The target is the FMN-dependent NADH:quinone oxidoreductase from Bacteroidota, possibly one domain of it: MSKVLIINASPRTDRSISRRLSKHFVESWINKQPTAQIIYRELGKGDIPHVTEAWIAGAFKPAHLRSEEDLEALKISDTLIKELKEADVIVVATPMYNWSVPSSLKAYIDQVIRVNETIQITGIPADPYQGLLQNKSVYLLISRGNSGYSKGEFNAHLNFQSDYLKTVFHIMGIDDVQELLFEGIEFDRDTVETRLEAIRRTLDHLITSKS

The binder is a nanobody, numbered sequentially along the chain, and its starting sequence is: EVQLLESGGGLVQAGDSLRLSCAASGRTSSIFAMGWFRQAPGKEREFVAAIILDLDLEYYADSVKGRFTISRDNAKNTVYLQMNSLKPEDTAIYYCAANTTGVLTNPGDPDDFDYWGQGTQVTVSS

Here is the predicted structure of the unmutated complex.
Amino acid sequence: MSKVLIINASPRTDRSISRRLSKHFVESWINKQPTAQIIYRELGKGDIPHVTEAWIAGAFKPAHLRSEEDLEALKISDTLIKELKEADVIVVATPMYNWSVPSSLKAYIDQVIRVNETIQITGIPADPYQGLLQNKSVYLLISRGNSGYSKGEFNAHLNFQSDYLKTVFHIMGIDDVQELLFEGIEFDRDTVETRLEAIRRTLDHLITSKS
Amino acid sequence: EVQLLESGGGLVQAGDSLRLSCAASGRTSSIFAMGWFRQAPGKEREFVAAIILDLDLEYYADSVKGRFTISRDNAKNTVYLQMNSLKPEDTAIYYCAANTTGVLTNPGDPDDFDYWGQGTQVTVSS
Repeated sequence: MSKVLIINASPRTDRSISRRLSKHFVESWINKQPTAQIIYRELGKGDIPHVTEAWIAGAFKPAHLRSEEDLEALKISDTLIKELKEADVIVVATPMYNWSVPSSLKAYIDQVIRVNETIQITGIPADPYQGLLQNKSVYLLISRGNSGYSKGEFNAHLNFQSDYLKTVFHIMGIDDVQELLFEGIEFDRDTVETRLEAIRRTLDHLITSKS
Repeated sequence: EVQLLESGGGLVQAGDSLRLSCAASGRTSSIFAMGWFRQAPGKEREFVAAIILDLDLEYYADSVKGRFTISRDNAKNTVYLQMNSLKPEDTAIYYCAANTTGVLTNPGDPDDFDYWGQGTQVTVSS
């Protein structure tokens, strides 16, 4: 029985293409694995706190030395990390915001990159991190208003999202990261529904080939 | 704070239909999911149906699939439970529930819902 963590980051509650991709993913996954456990983590509601001085003080302290204040500062981070550790499949559905990620997704990433929980410091300057997550797959379901952000394309120099997200998961130890892009929403509106149906079929194929 | 108000319960005969409503007020923008649970006398509270609002994903207990439909009205922050082909076994107090945490591990688990209505009685006579 697989555990699937669904992370939705769009600040929009309706008309969100990335949420429609997330819905298609869940439907396709359950059709193939009816006993799968789906765990939802909604970021667009604004619940993820920013990293603070208190958080830093607690996070870099050895666990047995943490005060009650340190534990309170880390409480949400610990919850998010537990969800991530327990998941076999991680789905991040997000729009591109300001050529990167929505602020809530950045806050989520800041909360889950923790020394001795998701990464370990090696002390080797040329190879400074060892990821602690294992046996996980990541699907990045990405929506973008404009297009041309792939390498060699006309907006490639503005893409601070794709390599960032792949690097984040790689540093935590996850190399099985697949990106599914839905670009050009603002300039190809007449074809959005047809293209969403084609993407649904691509998701069905990807999920079938991996199980 | 979120407040939930159920309506639409009552006495009906087997085979009839009934529509329950749950109106949410307060901090309704924080609501991630809404659901219906029911409790018959002497039994544990059981899952009926849930909807993840922003995804329009619906979940149903096996005992009600094909007979009950959950739906929503975005403009009014209201969810409905359309109950068709009612049976005496459907007799219970029906509770509306909301998840505002944005974390839903199991829509059938009442512990995943942090706000609850007072309930509305549905009685199905044979």

No laboratory measurements were used here; the structures and the effects on binding alike are computational predictions.

## Candidate 1: leucine 57 to valine

Regarding the target, the leucine 57 to valine variant was predicted to be a far worse binder than the reference, which at this point was the starting design. Leu57 sits in CDR2. In the reference, its hydrophobic side chain packed against Lys23, Val26 and Glu27 on a helix of the target. For the variant, the model gave no reliable placement against the target, so the contacts of Val57 could not be read. Valine is slightly smaller than leucine but just as hydrophobic, and the lost packing alone does not explain so large a drop. The reference kept Leu57.

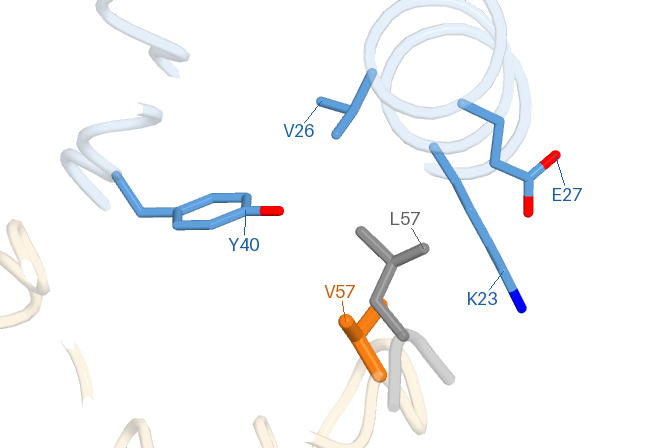
Close-up of leucine 57 to valine, with the old side chain in gray, the new one in orange and the target's Lys23, Val26, Glu27 and Tyr40 in blue. These views use one predicted model apiece and draw its polar contacts as dashes; the text counts only contacts that most of the models share.

## Candidate 2: serine 29 to alanine, with aspartate 56 to threonine

Serine 29 to alanine together with aspartate 56 to threonine was predicted to weaken binding to the target severely. Ser29 is in CDR1 and Asp56 in CDR2. In the reference, each made a hydrogen bond through its backbone, Ser29 to the target's Lys45 and Asp56 to the target's Lys23. The model could not settle on a pose for the double variant, so the fate of both bonds is unknown. One plausible cost is the loss of a negative charge at position 56, close to the positively charged Lys23. Because the two substitutions came together, the drop cannot be assigned to either. Neither was carried forward.

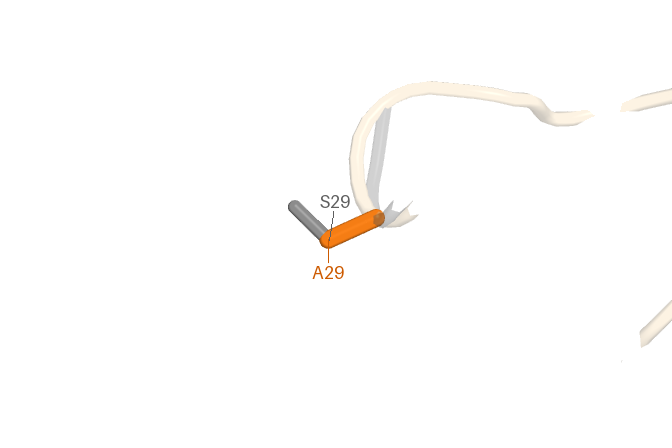
Close-up of serine 29 to alanine, with the variant laid onto the earlier design's pose; no target residue is close enough to be drawn.

## Candidate 3: isoleucine 31 to histidine, with phenylalanine 32 to glutamate

For binding to the target, isoleucine 31 to histidine combined with phenylalanine 32 to glutamate was predicted to be strongly detrimental. Both residues belong to CDR1. In the reference, Ile31 only grazed the target's Lys45, while the aromatic ring of Phe32 packed against Tyr40 and Glu42 of the target. The variant had no dependable predicted pose, so no new contacts can be described. Glu32 would replace a hydrophobic ring with a negative charge in the neighborhood of the target's own Glu42, and repulsion there may have contributed. The share owed to His31 remains unknown. The reference stayed as it was.

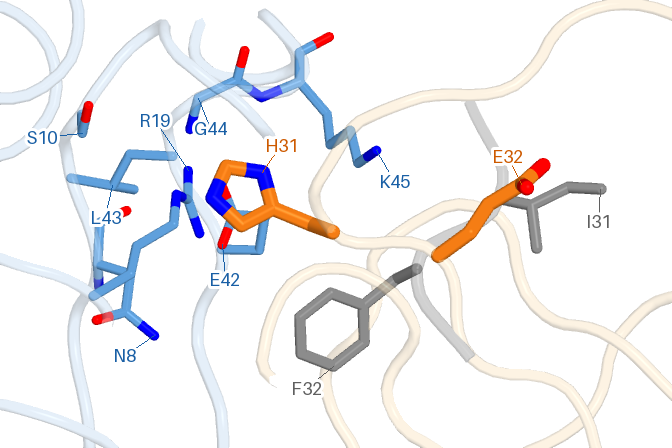
Close-up of phenylalanine 32 to glutamate and isoleucine 31 to histidine, with the variant laid onto the earlier design's pose and the target's Asn8, Ser10, Arg19, Glu42, Leu43, Gly44 and Lys45 drawn.

## Candidate 4: tyrosine 59 to histidine

Introduced into the binder, tyrosine 59 to histidine gave a predicted affinity that was improved. Tyr59, in CDR2, had formed a hydrogen bond with the target's Tyr40, and His59 formed one with the same residue. Histidine is a smaller aromatic side chain that can still hydrogen bond, which may be why the swap was tolerated. The source of the gain is less clear. Elsewhere, Asn106 in CDR3 picked up a backbone-to-backbone hydrogen bond with the target's Ile38, but the model does not show that this caused the improvement. His59 became part of the reference.

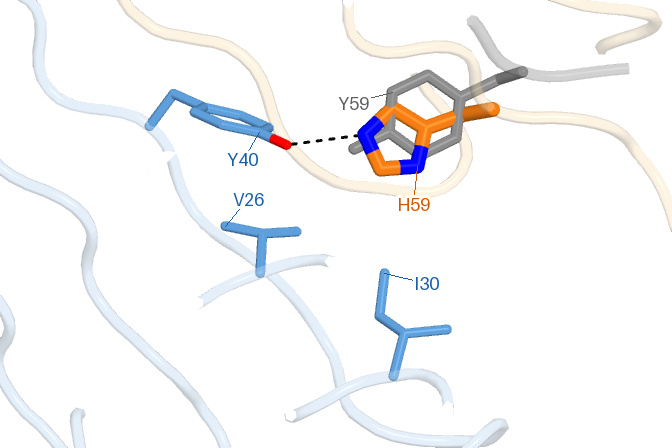
Close-up of tyrosine 59 to histidine, with the target's Val26, Ile30 and Tyr40 drawn.

## Candidate 5: leucine 55 to tyrosine, with aspartate 56 to glutamate

Here's what leucine 55 to tyrosine with aspartate 56 to glutamate did to this binder, according to the model: it kept affinity about unchanged. Both positions are in CDR2. Leu55 had packed on the target's Arg19 and Tyr40; Tyr55 packed on Lys23, Val26 and Tyr40 and hydrogen bonded to Asn8 and Ser22. Asp56 had used its backbone to reach Lys23, whereas Glu56 formed a salt bridge with that lysine. Leu57 also gained packing on Ile30. Against this, the binder's Asp54 lost its packing on Thr13 and its salt bridge with Lys45, along with its closeness to the like-charged Glu42. The gains and losses may roughly have cancelled. The reference retained Leu55 and Asp56.

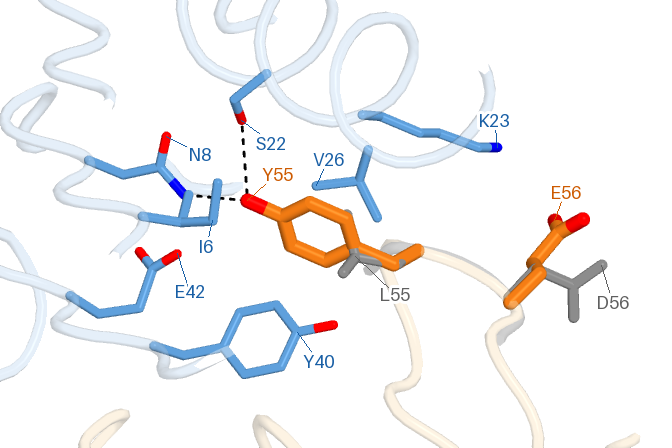
Close-up of leucine 55 to tyrosine and aspartate 56 to glutamate, with the old binder laid onto the new pose and the target's Ile6, Asn8, Ser22, Lys23, Val26, Tyr40 and Glu42 drawn.

## Candidate 6: glycine 102 to arginine

Glycine 102 to arginine was predicted to be highly unfavorable for binding. Gly102 lies in CDR3, where its backbone hydrogen bonded to the backbone of the target's Glu42. With Arg102 the model lost any trustworthy placement, so it cannot be said whether the arginine met Glu42. Opposite charges might have suggested a benefit, but glycine has no side chain beyond a hydrogen, and the bulk of arginine may not have fitted where the two backbones met. Gly102 stayed in the reference.

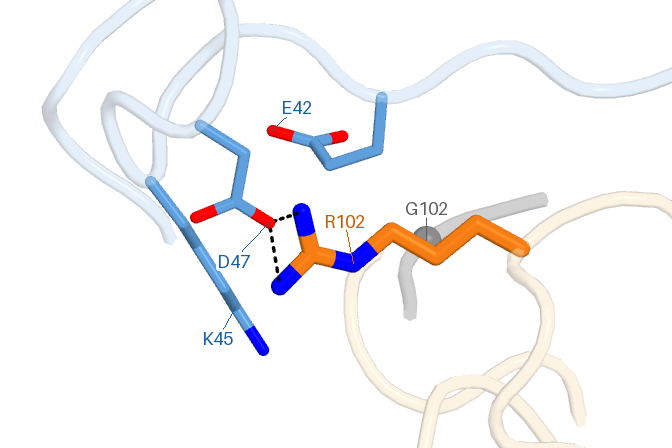
Close-up of glycine 102 to arginine, with the target's Glu42, Lys45 and Asp47 drawn.

## Candidate 7: threonine 105 to leucine

Regarding the target, the threonine 105 to leucine variant was predicted to be a worse binder than the reference. Thr105 is in CDR3 and had made only light contact with the target's Gln37, Ile38 and Ile39. Leu105 packed more firmly on Gln37 and Ile39, yet the prediction fell. The listed contacts therefore do not explain the result; they show only that added hydrophobic packing at this position did not bring a predicted gain. Thr105 was kept.

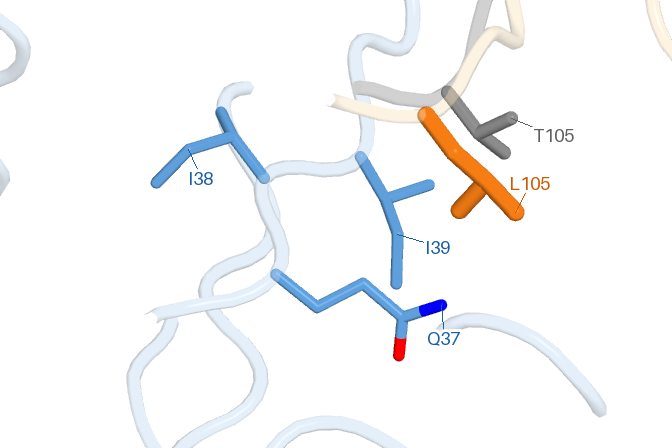
Close-up of threonine 105 to leucine, with the target's Gln37, Ile38 and Ile39 drawn.

## Candidate 8: serine 30 to glutamine, with proline 107 to valine

Serine 30 to glutamine together with proline 107 to valine was predicted to strengthen binding to the target. Position 30 is in CDR1 and position 107 in CDR3. Ser30 had touched the target's Lys45 only lightly, and so did Gln30; neither Pro107 nor Val107 held a lasting contact. The visible changes lay elsewhere. Asp54 gained packing on the target's Arg19, and the backbone of Thr105 hydrogen bonded to Gln37, while the bond between Asn106 and Ile38 disappeared. These shifts do not reveal which substitution helped. Both entered the reference.

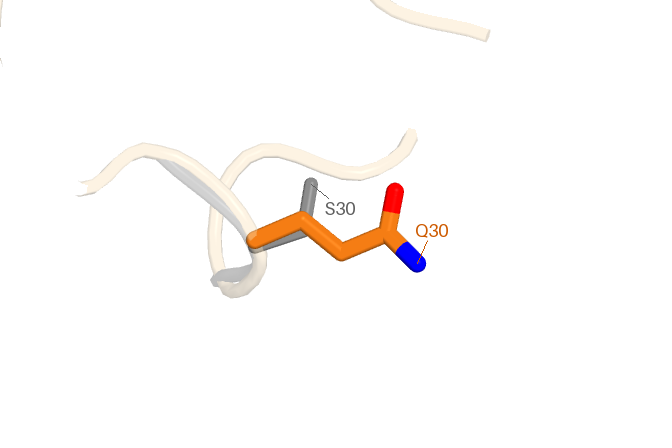
Close-up of serine 30 to glutamine; no target residue is close enough to be drawn.

## Candidate 9: glycine 102 to glutamine, with threonine 105 to phenylalanine

For binding to the target, glycine 102 to glutamine combined with threonine 105 to phenylalanine was predicted to be strongly detrimental. Both are CDR3 positions. Gln102 packed on the target's Glu42, but the backbone-to-backbone hydrogen bond that Gly102 had made there was gone. Phe105 kept the backbone hydrogen bond to Gln37. Farther away, Phe32 lost packing on Lys45 and Asp54 lost packing on Arg19. A side chain at position 102 may have disturbed the close backbone pairing, though the part played by Phe105 cannot be separated. Neither substitution was adopted.

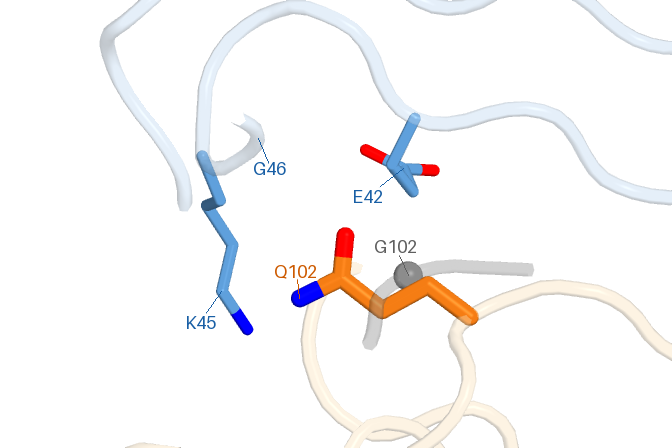
Close-up of glycine 102 to glutamine, with the target's Glu42, Lys45 and Gly46 drawn.

## Candidate 10: phenylalanine 32 to leucine, with leucine 57 to valine

Introduced into the binder, phenylalanine 32 to leucine with leucine 57 to valine gave a predicted affinity that was improved. Phe32 in CDR1 had packed on the target's Tyr40, Glu42 and Lys45; Leu32 touched Tyr40 and Glu42 only lightly. In CDR2, Leu57 had packed on Lys23, Val26, Glu27 and Tyr40, and Val57 kept just Lys23 and Val26. In exchange, the backbone of Ile31 hydrogen bonded to Lys45, and Thr105 packed on Ile39. These gains may have offset the thinner packing. Val57 had fared badly alone in the starting design, so its effect appears to depend on its surroundings, whether Leu32 or the earlier substitutions. Both changes joined the reference.

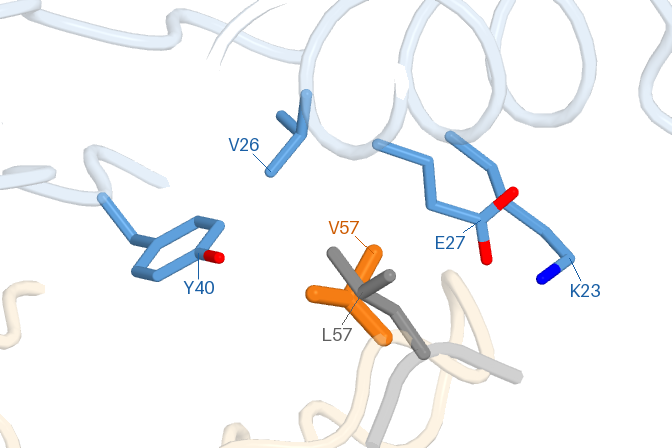
Close-up of leucine 57 to valine, with the target's Lys23, Val26, Glu27 and Tyr40 drawn.

## Candidate 11: serine 29 to proline

Here's what serine 29 to proline did to this binder, as computed: it kept affinity about unchanged. In CDR1, the backbone of Ser29 had hydrogen bonded to the target's Lys45, and Pro29 made no lasting contact. Asp54 also lost its salt bridge with Lys45, while Gln30 began to pack on that same lysine. This new packing may have made up for part of the loss. Ser29 remained in the reference.

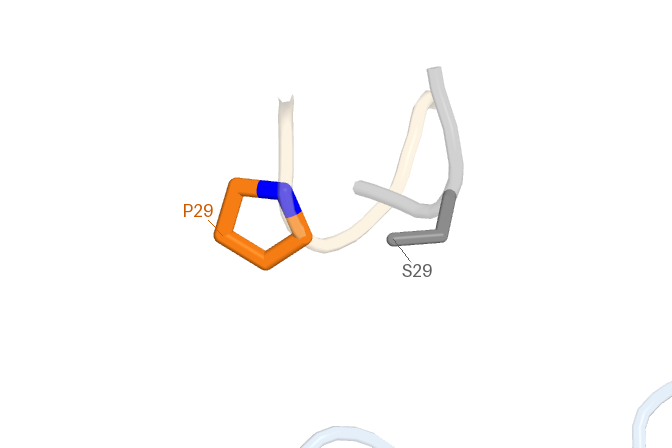
Close-up of serine 29 to proline, with the old binder laid onto the new pose; no target residue is close enough to be drawn.

## Candidate 12: histidine 59 to tryptophan

Histidine 59 to tryptophan was predicted to be highly unfavorable for binding. His59, in CDR2, had hydrogen bonded to the target's Tyr40. The tryptophan variant had no pose firm enough to interpret, so whether that bond survived is unknown. Tryptophan is much larger than histidine and also bulkier than the original tyrosine, so crowding is a reasonable suspicion. The reference kept His59.

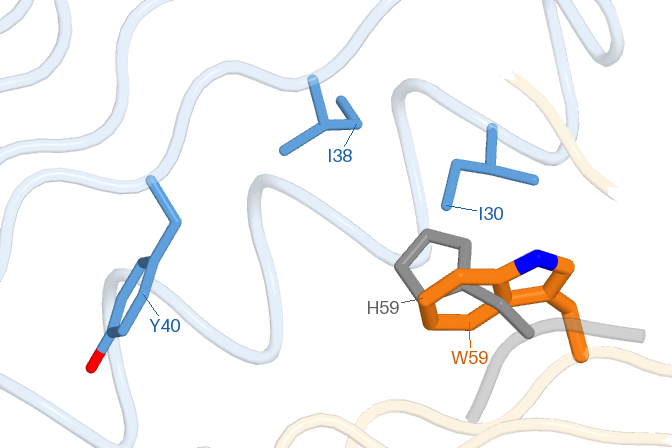
Close-up of histidine 59 to tryptophan, with the target's Ile30, Ile38 and Tyr40 drawn.

## Candidate 13: threonine 105 to arginine

Regarding the target, the threonine 105 to arginine variant was predicted to be a better binder than the reference. In CDR3, Thr105 had hydrogen bonded to Gln37 through its backbone and packed on Ile39. Arg105 kept both contacts and added a salt bridge with the target's Glu83, on a helix. It also came close to the like-charged Arg41, a possible cost. The attraction to Glu83 probably outweighed it. Leu32 also gained packing on Glu42. Arg105 was carried forward.

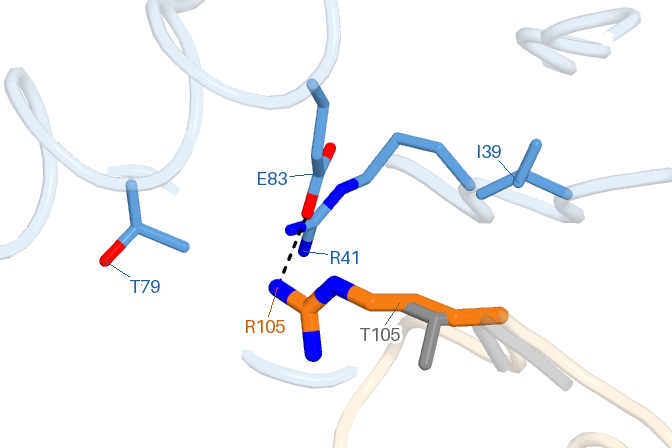
Close-up of threonine 105 to arginine, with the target's Ile39, Arg41, Thr79 and Glu83 drawn.

## Candidate 14: aspartate 54 to glycine, with arginine 105 to threonine

Aspartate 54 to glycine together with arginine 105 to threonine was predicted to weaken binding to the target. Asp54 in CDR2 had packed on Thr13 and Arg19 and formed a salt bridge with Lys45, despite lying near the like-charged Glu42. Gly54 barely met Thr13 and Arg19. Thr105 kept the backbone bond to Gln37 and the packing on Ile39 but gave up the salt bridge with Glu83. Leu32 lost its packing on Glu42, and the framework residue Lys76 lost a hydrogen bond to the backbone of Thr13. Losing two charge pairs at once is a likely reason, though the pair of substitutions does not show which mattered more. The reference kept Asp54 and Arg105.

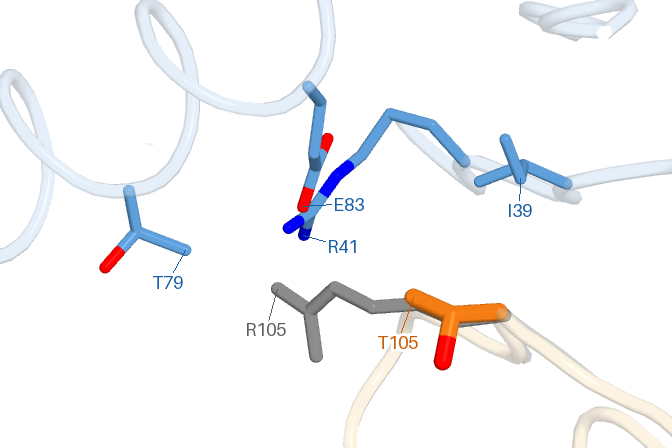
Close-up of arginine 105 to threonine, with the target's Ile39, Arg41, Thr79 and Glu83 drawn.

## Candidate 15: serine 29 to asparagine

For binding to the target, serine 29 to asparagine was predicted to be about neutral. This CDR1 residue had hydrogen bonded to the target's Lys45 through its backbone, and Asn29 did the same. Since the side chain does not make that bond, exchanging one small polar side chain for another plausibly changed little. Ser29 stayed.

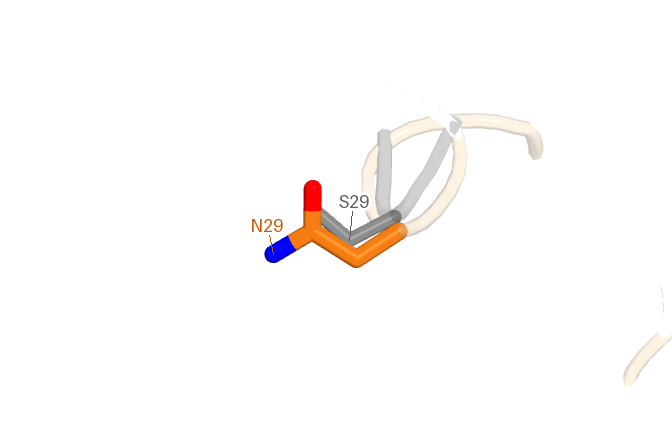
Close-up of serine 29 to asparagine; no target residue is close enough to be drawn.

## The overall best

The best design was the one reached with arginine 105. It carries Gln30, Leu32, Val57, His59, Arg105 and Val107, and was predicted to bind far better than the starting design: EVQLLESGGGLVQAGDSLRLSCAASGRTSQILAMGWFRQAPGKEREFVAAIILDLDVEHYADSVKGRFTISRDNAKNTVYLQMNSLKPEDTAIYYCAANTTGVLRNVGDPDDFDYWGQGTQVTVSS

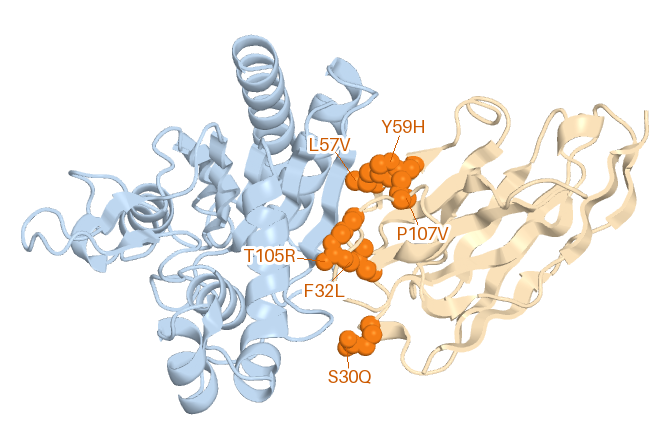
The whole final complex, with the target in pale blue, the binder in pale orange and the side chains that differ from the start as orange spheres.

## What this target wants from a binder

The predictions favor a binder whose CDR3 runs along the target's strand from Gln37 to Glu42. Position 102 should stay glycine: arginine failed there alone, and glutamine failed in company. Next to it, Val103 packs on Arg41, and Leu104 packs on Tyr40 while pairing with its backbone. Position 105 favors arginine, which can reach Glu83; leucine did worse than threonine, and phenylalanine failed only as part of a pair.

In CDR2, an acidic residue at 54 suits Lys45, although its removal was tested only alongside another change. Position 55 packs on Arg19 and Tyr40, and position 56 meets Lys23; tyrosine and glutamate there, tried together, were about as good as leucine and aspartate. Position 57 needs a modest hydrophobic side chain, but whether valine works depends on the rest of the design. Position 59 favors histidine over tyrosine, with tryptophan best avoided.

In CDR1, position 32 appears to suit a hydrophobic residue, and glutamate near Glu42 looks risky, with the caveat that both of its changes came in pairs. Position 29 is forgiving: asparagine and proline were each about neutral. The benefit of Gln30 and Val107 is shared and unexplained by contacts.

Overall, the predictions favor matching the target's charges, keeping the backbone pairing at Glu42 and Tyr40 clear, and not assuming that more packing means tighter binding.